Designing a minibinder for a putative nickel-responsive regulator

The target is a putative nickel-responsive regulator from Halobacteria, and the chain used here may be only one domain of it. Proteins of this family typically sense nickel and control genes for its uptake.

Target sequence: MGVVSISMPDELEERIDTFADEHGYTGRSEVVREAVRNLMGEFEDKRLEDRELMAVVTVLFDYETTTVEEKMMHLRHDHESIVASNFHSHVGDRYCMELFVLEGQLEDISAFVGKVRATKDTLSVDYSVLPVDDINMFT

The site combines strands and helices. Its strands supply nonpolar side chains such as Met54, Val56, Phe87, Val91, Met97, Leu99 and Val101, with polar or charged neighbors including Thr58, Ser85, Ser89, Glu103, Asp126 and Ser128. Helical residues Ile135, Asn136 and Phe138 add another edge. A binder therefore has greasy surface to cover and a few polar partners to satisfy.

The binder is a 65-residue minibinder, and the residues discussed lie on its first two helices and the loop between them.

Starting binder: SHEEESRRYRKVVVVLSNMANPRVAEIKLEILAEALERRGRGDDEASREVRAALARARRRVRRRQ

The two are predicted to dock like this:
């Protein structure tokens, strides 16, 4: 078993410790190991491999955070082969939501989602994905 | 083309409707419907499909309460 050091915001570190106590984990390391396995499992779903997929990704951020908006524009351009559409919306007085419609392979979609998740200063990122063949069965 | 785009939005509706949490689906469908309205697309087939899906999502949310 290896030992590694990971930098994270103080608030997140405190939340992990609180979560571990509340849910019966032995410590921070156990929580982190489980979270990493779950996240990696999302991108190893064999039902999605080698299939044409459609995904919808949403990003919530403060409208004053122009660096997020600029990053989303760059990510869209860098991944234009899978970005079928995108929509900007204002949520209340202070928030923006970027909604991306993606079409492509799992490898490309997961790379895009990973870069969106890695973007600093977002408030929320989520996505939903289905194989196009499964979608066609409902339409 | 408008036909190709309408087919894409029908697929988007399926993806959003397949979300486990109907409240999240409702919020995303509202945002999409509003975006289409702002683009002057409020009367086309894509907007109608999104609004129909939104109505269904709202009924699902109400049934949970």
């Amino acid at each position: 078993m290896g030992v590694v050091s990971i930098s994270m915001p103080d608030e997140l570190e405190e939340r992990i410790d609180t979560f571990a106590d509340e849910h019966g984990y032995t410590g921070r390391s156990e929580v982190v190991r489980e979270a990493v396995r779950n996240l990696m499992g999302e991108f190893e779903d064999k039902r999605l491999e080698d299939r044409e997929l459609m995904a919808v990704v949403t990003v919530l951020f403060d409208y004053e955070t122009t660096t997020v908006e600029e990053k989303m524009m760059h990510l869209r351009h860098d991944h234009e082969s899978i970005v079928a559409s995108n929509f900007h919306s204002h949520v209340g007085d202070r928030y923006c939501m970027e909604l991306f419609v993606l079409e492509g392979q799992l490898e490309d979609i997961s790379a895009f989602v990973g870069k969106v998740r890695a973007t600093k200063d977002t408030l929320s990122v989520d996505y939903s994905v289905l194989p196009v063949d499964d979608i066609n069965m409902f339409t | 083309s408008h036909e190709e785009e309408s087919r894409r939005y029908r697929k988007v509706v399926v993806v959003l409707s397949n979300m486990a949490n109907p409240r999240v689906a409702e919020i995303k469908l509202e945002i999409l419907a509003e975006a289409l309205e702002r683009r002057g697309r409020g009367d086309d087939e894509a907007s109608r499909e999104v609004r129909a899906a939104l109505a269904r999502a709202r009924r699902r949310v109400r049934r949970r309460q």

All structures and binding outcomes described here are computed predictions, not laboratory measurements.

Problem: The first step changes valine 24 to alanine and leucine 32 to phenylalanine, both on helix 2. The starting binder has no reliable modelled placement, so its old contacts can't be described. Does predicted binding survive the pair intact?

Solution: Yes, and it is predicted to improve, so both changes are kept. Phe32 now packs against the target's Phe87, while Ala24 makes no lasting contact. A nonpolar side chain at 32 probably suits that aromatic neighbor, though the pair was not separated.

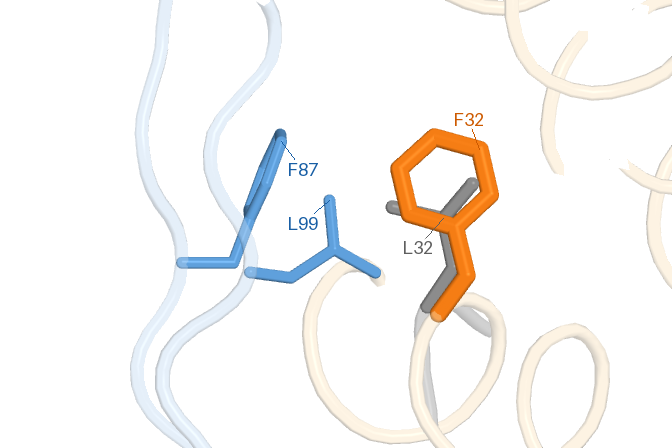
Leucine 32 to phenylalanine, with the old side chain gray, the new one orange, and the target's Phe87 and Leu99 blue. The close-ups each come from a single predicted structure, whose polar contacts are dashed; the text follows the consensus of the predictions, so the two can differ.

Problem: Next come valine 15 to leucine and asparagine 18 to proline on helix 1, with isoleucine 31 to methionine on helix 2. Val15 packs on the target's Met54, Val56, Ser128, Leu130 and Ile135; Asn18 on Leu130; Ile31 on Val91 and Met97. What is the predicted verdict?

Solution: Detrimental. The model no longer places the binder reliably, and the changes are dropped. Proline fits poorly within a helix, which may contribute, but the three effects can't be told apart.

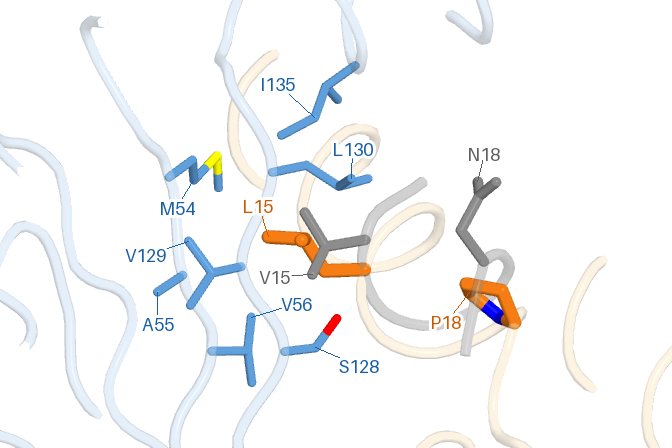
Valine 15 to leucine and asparagine 18 to proline, near the target's Met54, Val56, Ser128, Leu130 and Ile135.

Problem: This step changes valine 15 to isoleucine on helix 1 and alanine 35 to glycine on helix 2. Val15 has the broad nonpolar contacts just described, and Ala35 packs on the target's Phe87. Does the pair confer better predicted recognition?

Solution: Yes, recognition is predicted to improve, and the pair is carried forward. Ile15 keeps every contact of Val15, Gly35 only grazes Phe87, and the binder's Glu34 gains a hydrogen bond to Ser89. The slightly larger isoleucine may fill the nonpolar pocket better.

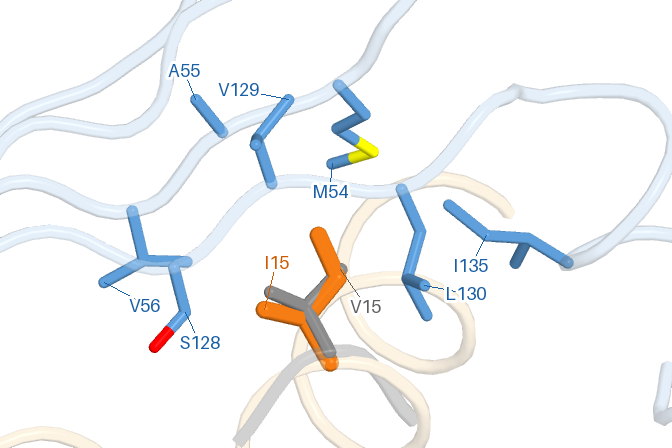
Valine 15 to isoleucine, beside the target's Met54, Val56, Ser128, Leu130 and Ile135.

Problem: Now methionine 19 becomes arginine in the loop, while glutamate 30 becomes arginine and isoleucine 31 becomes valine on helix 2. Met19 only skims the target's Ser128, Glu30 has no lasting contact, and Ile31 packs on Ser89, Met97 and Leu99. Could these changes weaken the predicted interaction?

Solution: Unlikely; they are predicted to strengthen it, and all three stay. Arg30 hydrogen-bonds to the backbone of His90, and Val31 keeps its predecessor's contacts. Arg19 finds no steady partner. Elsewhere, Lys11 gains a hydrogen bond to Asn136 and Ile27 packs on Val91. Arginine's long, polar side chain plausibly helps at 30.

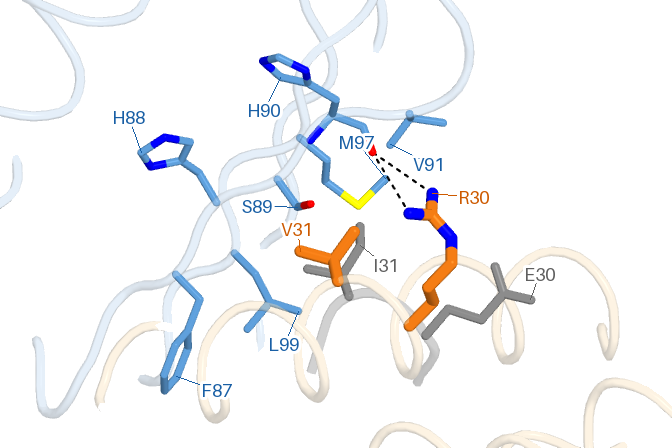
Isoleucine 31 to valine and glutamate 30 to arginine, near the target's Ser89, His90, Met97 and Leu99.

Problem: Two neighbors on helix 2 change: glycine 35 to tyrosine and leucine 36 to valine. Gly35 barely meets the target's Phe87, whereas Leu36 packs on it. Does this cost anything in predicted binding?

Solution: Yes, a large predicted loss. No trustworthy placement remains, and the best design so far stands. Tyrosine's bulk may be hard to fit where glycine sat, but the smaller residue at 36 could also matter.

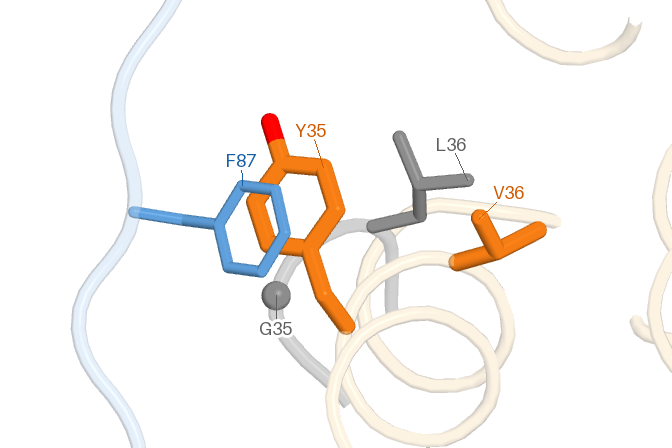
Glycine 35 to tyrosine and leucine 36 to valine, beside the target's Phe87.

Problem: Arginine 8 on helix 1 changes to phenylalanine, and leucine 36 on helix 2 to methionine. Arg8 packs on the target's Met54, Ala84 and Val101 and forms a salt bridge with Glu103; Leu36 packs on Phe87. Does predicted binding survive intact?

Solution: No, it is predicted to weaken, and neither change is kept. Phe8 still packs on that patch, adding Ser85, but uncharged phenylalanine can't keep the salt bridge. Met36 hardly reaches Phe87. Arg39 gains a hydrogen bond to Ser85, while Tyr9 loses its packing on Phe87 and Lys11 its bond to Asn136.

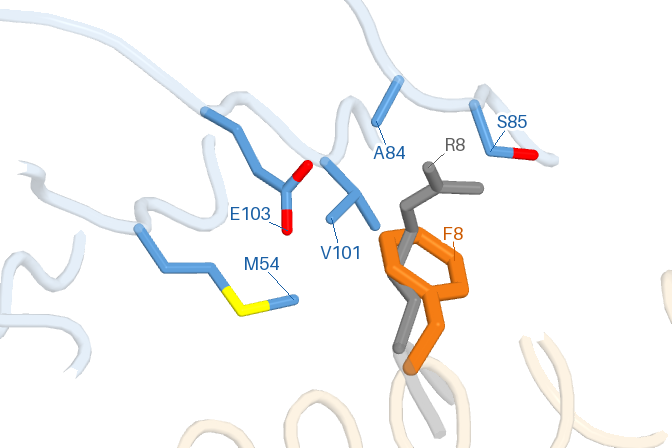
Arginine 8 to phenylalanine, near the target's Met54, Ala84, Ser85, Val101 and Glu103.

Problem: This step combines lysine 11 to arginine on helix 1 with glutamate 34 to isoleucine and arginine 39 to phenylalanine on helix 2. Lys11 packs on the target's Met54 and Ile135 and hydrogen-bonds to Asn136. Glu34 hydrogen-bonds to Ser89; Arg39 bonds to the backbone of Asn86 and packs on Phe87. What is the predicted verdict?

Solution: Detrimental, so the trio is set aside. Arg11 keeps its contacts and adds Val132, and Phe39 still packs on Phe87. However, the hydrogen bonds from 34 and 39 vanish, as does Arg30's to His90. Nonpolar isoleucine and phenylalanine side chains can't replace those polar links, a likely part of the loss.

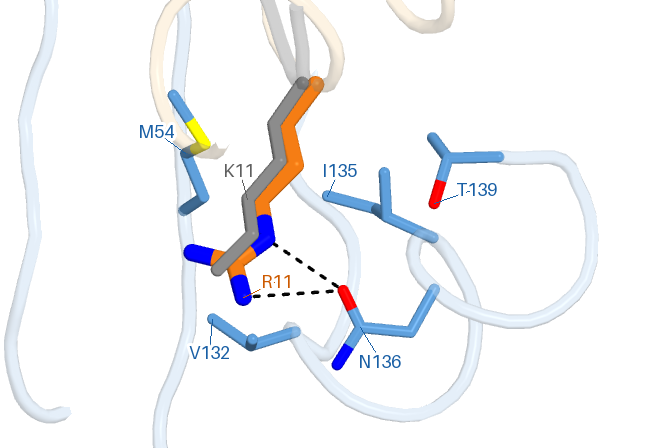
Lysine 11 to arginine, with the target's Met54, Val132, Ile135 and Asn136.

Problem: Leucine 16 on helix 1 becomes proline, and arginine 39 on helix 2 becomes glutamate. Leu16 packs on the target's Val56, while Arg39 holds the backbone of Asn86 and covers Phe87. Do these changes improve predicted recognition?

Solution: No, recognition is predicted to worsen greatly. The model loses a dependable placement, and the best design so far is unchanged. Proline probably disturbs helix 1, although the charge reversal at 39 may share the blame.

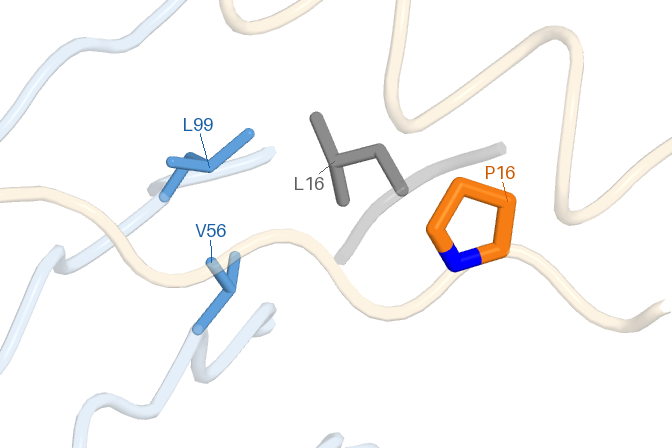
Leucine 16 to proline, with the variant laid onto the earlier design's pose beside the target's Val56 and Leu99.

Problem: Tyrosine 9 becomes alanine and isoleucine 15 becomes valine on helix 1, while arginine 30 becomes glutamate on helix 2. Tyr9 packs on the target's Phe87; Ile15 on Met54, Val56 and Ile135; Arg30 hydrogen-bonds to the backbone of His90. Could this weaken the predicted interaction?

Solution: Yes, it likely weakens it, and by a large margin. None of the three is adopted. Ala9 and Glu30 have no lasting contacts, and Val15 keeps Val56, gains Ser128 and loses Met54 and Ile135. Small alanine can't supply tyrosine's aromatic surface, one plausible contributor.

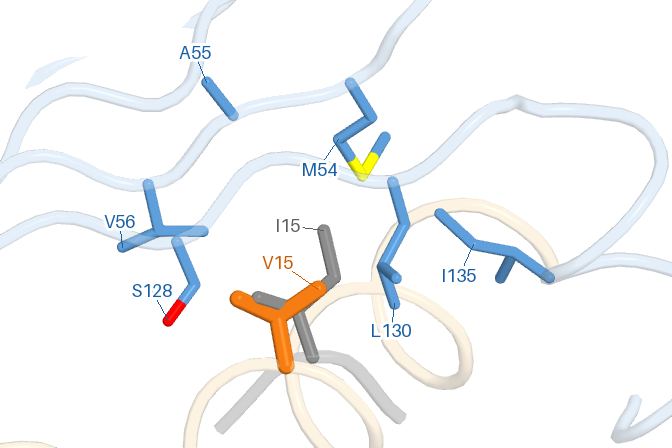
Isoleucine 15 to valine, near the target's Met54, Val56, Ser128, Leu130 and Ile135.

Problem: Leucine 16 changes to isoleucine on helix 1, with lysine 28 to arginine and glycine 35 to asparagine on helix 2. Leu16 packs on the target's Val56. Lys28 packs on Thr58 and pairs with Asp126, while Gly35 just brushes Phe87. Is there a cost in predicted binding?

Solution: Yes, a large predicted loss, and the previous best stays. Ile16 still packs on Val56. Arg28 keeps Thr58 but loses the salt bridge, and Asn35 packs on Phe87 and hydrogen-bonds to the backbone of His88. Asn18 also gains Leu130. Against that, Tyr9 and Leu36 leave Phe87, and Arg30 drops its bond to His90. The lost nonpolar packing may outweigh the gains.

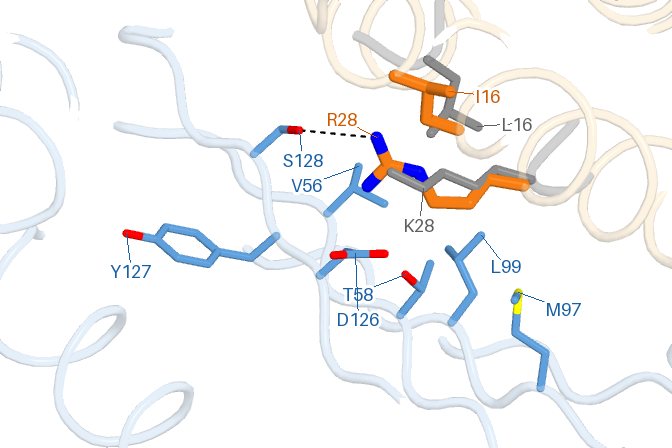
Lysine 28 to arginine and leucine 16 to isoleucine, near the target's Val56, Thr58, Met97 and Asp126.

Problem: Isoleucine 15 on helix 1 becomes tyrosine, and phenylalanine 32 on helix 2 becomes glutamate. Ile15 packs on the target's Met54, Val56 and Ile135, and Phe32 on Phe87. Does predicted binding survive intact?

Solution: No, it is predicted to weaken severely, with no reliable placement left. Both changes are discarded. A charged glutamate is a poor match for nonpolar Phe87, though tyrosine's bulk at 15 may hurt as well.

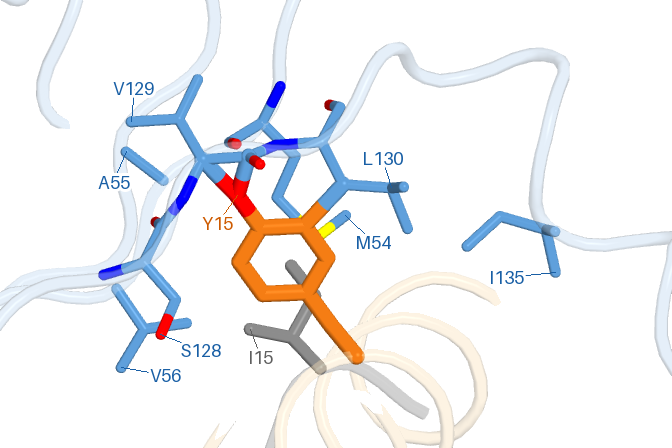
Isoleucine 15 to tyrosine, beside the target's Met54, Val56, Ser128, Leu130 and Ile135.

Problem: Asparagine 18 on helix 1 becomes arginine, while isoleucine 27 becomes valine and phenylalanine 32 becomes leucine on helix 2. Asn18 has no steady contact, Ile27 packs on the target's Val91 and Met97, and Phe32 packs on Phe87. What is the predicted verdict?

Solution: Beneficial, and all three join the best design so far. Arg18 now packs on Phe138, while Val27 and Leu32 retain their predecessors' contacts. Tyr9 gains packing and a hydrogen bond at Ser85, although Arg8 loses Met54 and Lys11 loses its bond to Asn136. Arginine's longer side chain may explain the new reach at 18.

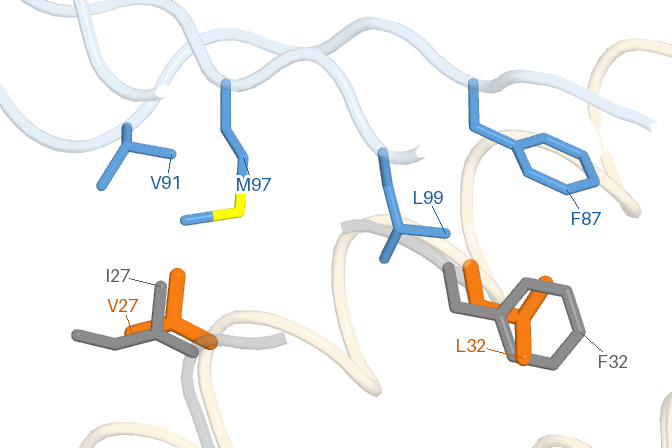
Isoleucine 27 to valine and phenylalanine 32 to leucine, near the target's Phe87, Val91, Met97 and Leu99.

Problem: Arginine 8 becomes glutamate and leucine 16 becomes phenylalanine on helix 1, with arginine 38 to alanine on helix 2. Arg8 packs on the target's Ala84 and Val101 and pairs with Glu103. Leu16 packs on Val56, and Arg38 hydrogen-bonds to the backbone of His88. Do the changes confer better predicted recognition?

Solution: No, recognition is predicted to worsen sharply. The placement is no longer dependable, and the trio is rejected. Glutamate at 8 would put a negative charge where Glu103 favored a positive one, a likely but unisolated problem.

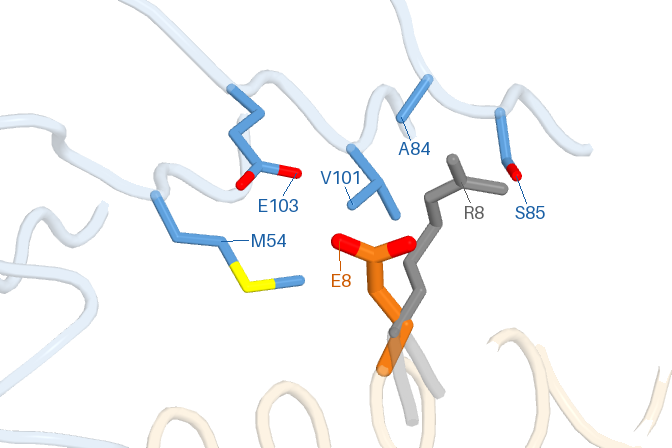
Arginine 8 to glutamate, near the target's Met54, Ala84, Ser85, Val101 and Glu103.

Problem: A single change turns lysine 11 on helix 1 into aspartate. Lys11 packs on the target's Met54 and Ile135. Could this alone weaken the predicted interaction?

Solution: Yes, it likely weakens it, and lysine stays. Asp11 still packs on the same two residues, so its own contacts don't explain the result. Elsewhere, Ile15 gains Leu130, while Tyr9 loses packing on Ser85 and Val31 loses Leu99. The reversed charge may matter, but the contacts don't show how.

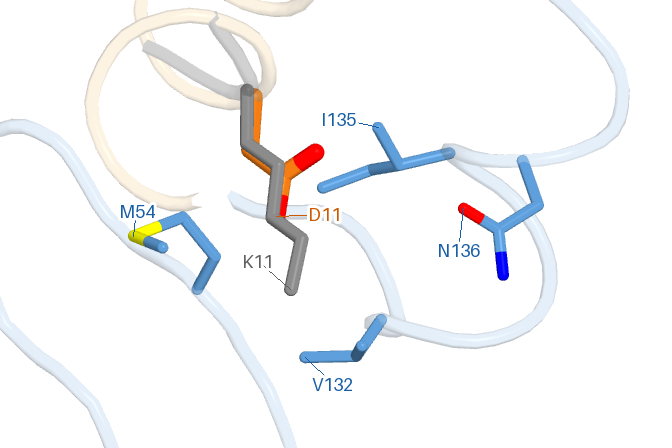
Lysine 11 to aspartate, with the target's Met54, Val132, Ile135 and Asn136.

Problem: Lysine 11 now becomes alanine on helix 1, together with arginine 19 to asparagine in the loop. Lys11 packs on the target's Met54 and Ile135; Arg19 pairs with Asp126 and hydrogen-bonds to Ser128. Does this cost anything in predicted binding?

Solution: No clear cost; predicted binding holds about level, and the best design so far is retained. Ala11 keeps both contacts, but Asn19 has no steady partner. Arg8 gains Met54, and Val14 and Ile15 gain Leu130, while Tyr9, Ile15 and Val31 each lose a packing contact. These gains and losses may roughly cancel.

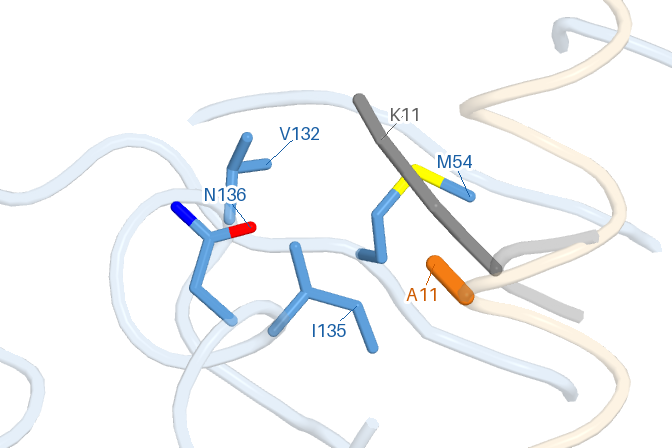
Lysine 11 to alanine, with the target's Met54, Val132, Ile135 and Asn136.

Problem: Lysine 28 on helix 2 becomes alanine, alone. Lys28 packs on the target's Thr58 and Met97 and forms a salt bridge with Asp126. Does predicted binding survive its removal intact?

Solution: Yes, and it is predicted to improve, so alanine is carried forward. Ala28 only lightly meets Thr58, Met97 and Leu99. Meanwhile, Arg19 packs on Asp126 and gains hydrogen bonds to Thr58 and the backbone of Val56. The smaller, uncharged side chain may leave Arg19 freer to use this area.

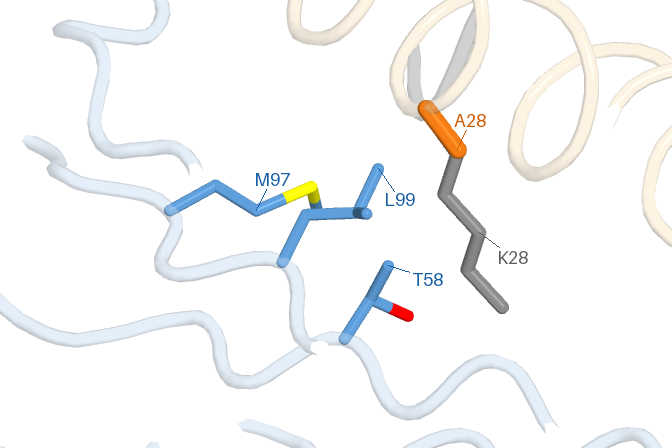
Lysine 28 to alanine, with the old binder laid onto the new pose near the target's Thr58, Met97 and Leu99.

Problem: Leucine 16 on helix 1 becomes valine, again alone. Leu16 packs on the target's Val56. What is the predicted verdict?

Solution: Neutral; the modelled difference is negligible, and leucine is kept. Val16 still packs on Val56. Arg19 gains Leu130 but loses its hydrogen bonds to Thr58 and the backbone of Val56, and Tyr9 loses packing on Ser85. Both side chains are nonpolar, which may be enough for this spot.

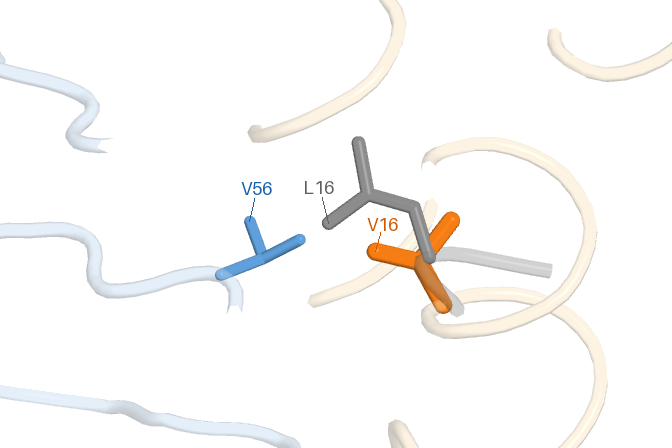
Leucine 16 to valine, beside the target's Val56.

The overall best is therefore the design that gained alanine 28. It is predicted to bind far better than the starting binder, with a confidently modelled interface.

Final binder: SHEEESRRYRKVVVILSRRANPRAAEVALRVLAEGLERRGRGDDEASREVRAALARARRRVRRRQ

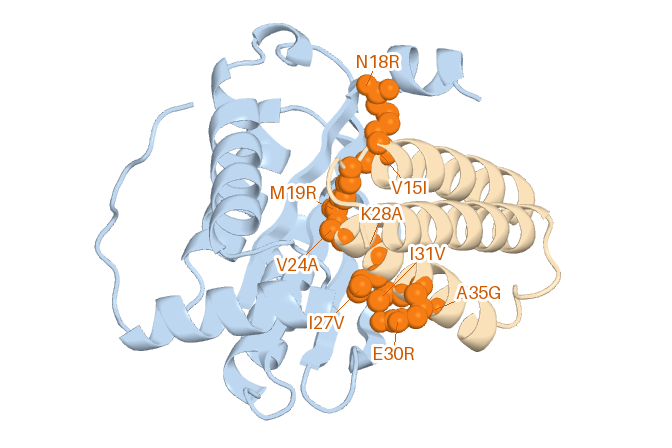
The whole final complex, with the target pale blue, the binder pale orange, and side chains that differ from the start shown as orange spheres.

What does this target want from a binder? The predictions favor a nonpolar core. Isoleucine at 15 covers Met54, Val56 and Ile135, while leucine or valine at 16 meets Val56. Valines at 27 and 31 cover the strand residues around Met97, and leucines at 32 and 36 pack on Phe87. Phenylalanine at 32 also kept that contact. Tyrosine at 9 adds aromatic surface and a polar link to Ser85.

Around that core, the modelled interface uses polar and charged side chains: arginine at 8 for Glu103, glutamate at 34 for Ser89, and arginines at 30, 38 and 39 for exposed backbone. Arginine at 18 reaches Phe138. Arginine at 19 makes several polar contacts, yet replacing it alongside lysine 11 brought no clear predicted loss. Position 28 favors small alanine over lysine, a result seen in isolation. At 11, aspartate alone is unfavorable, while alanine appears tolerable.

The predictions advise against proline within helix 1, negative charge at 8, charge at 32, and bulk at 35, where glycine is the safer choice. Most of these warnings come from combined changes, so they are cautions rather than settled rules.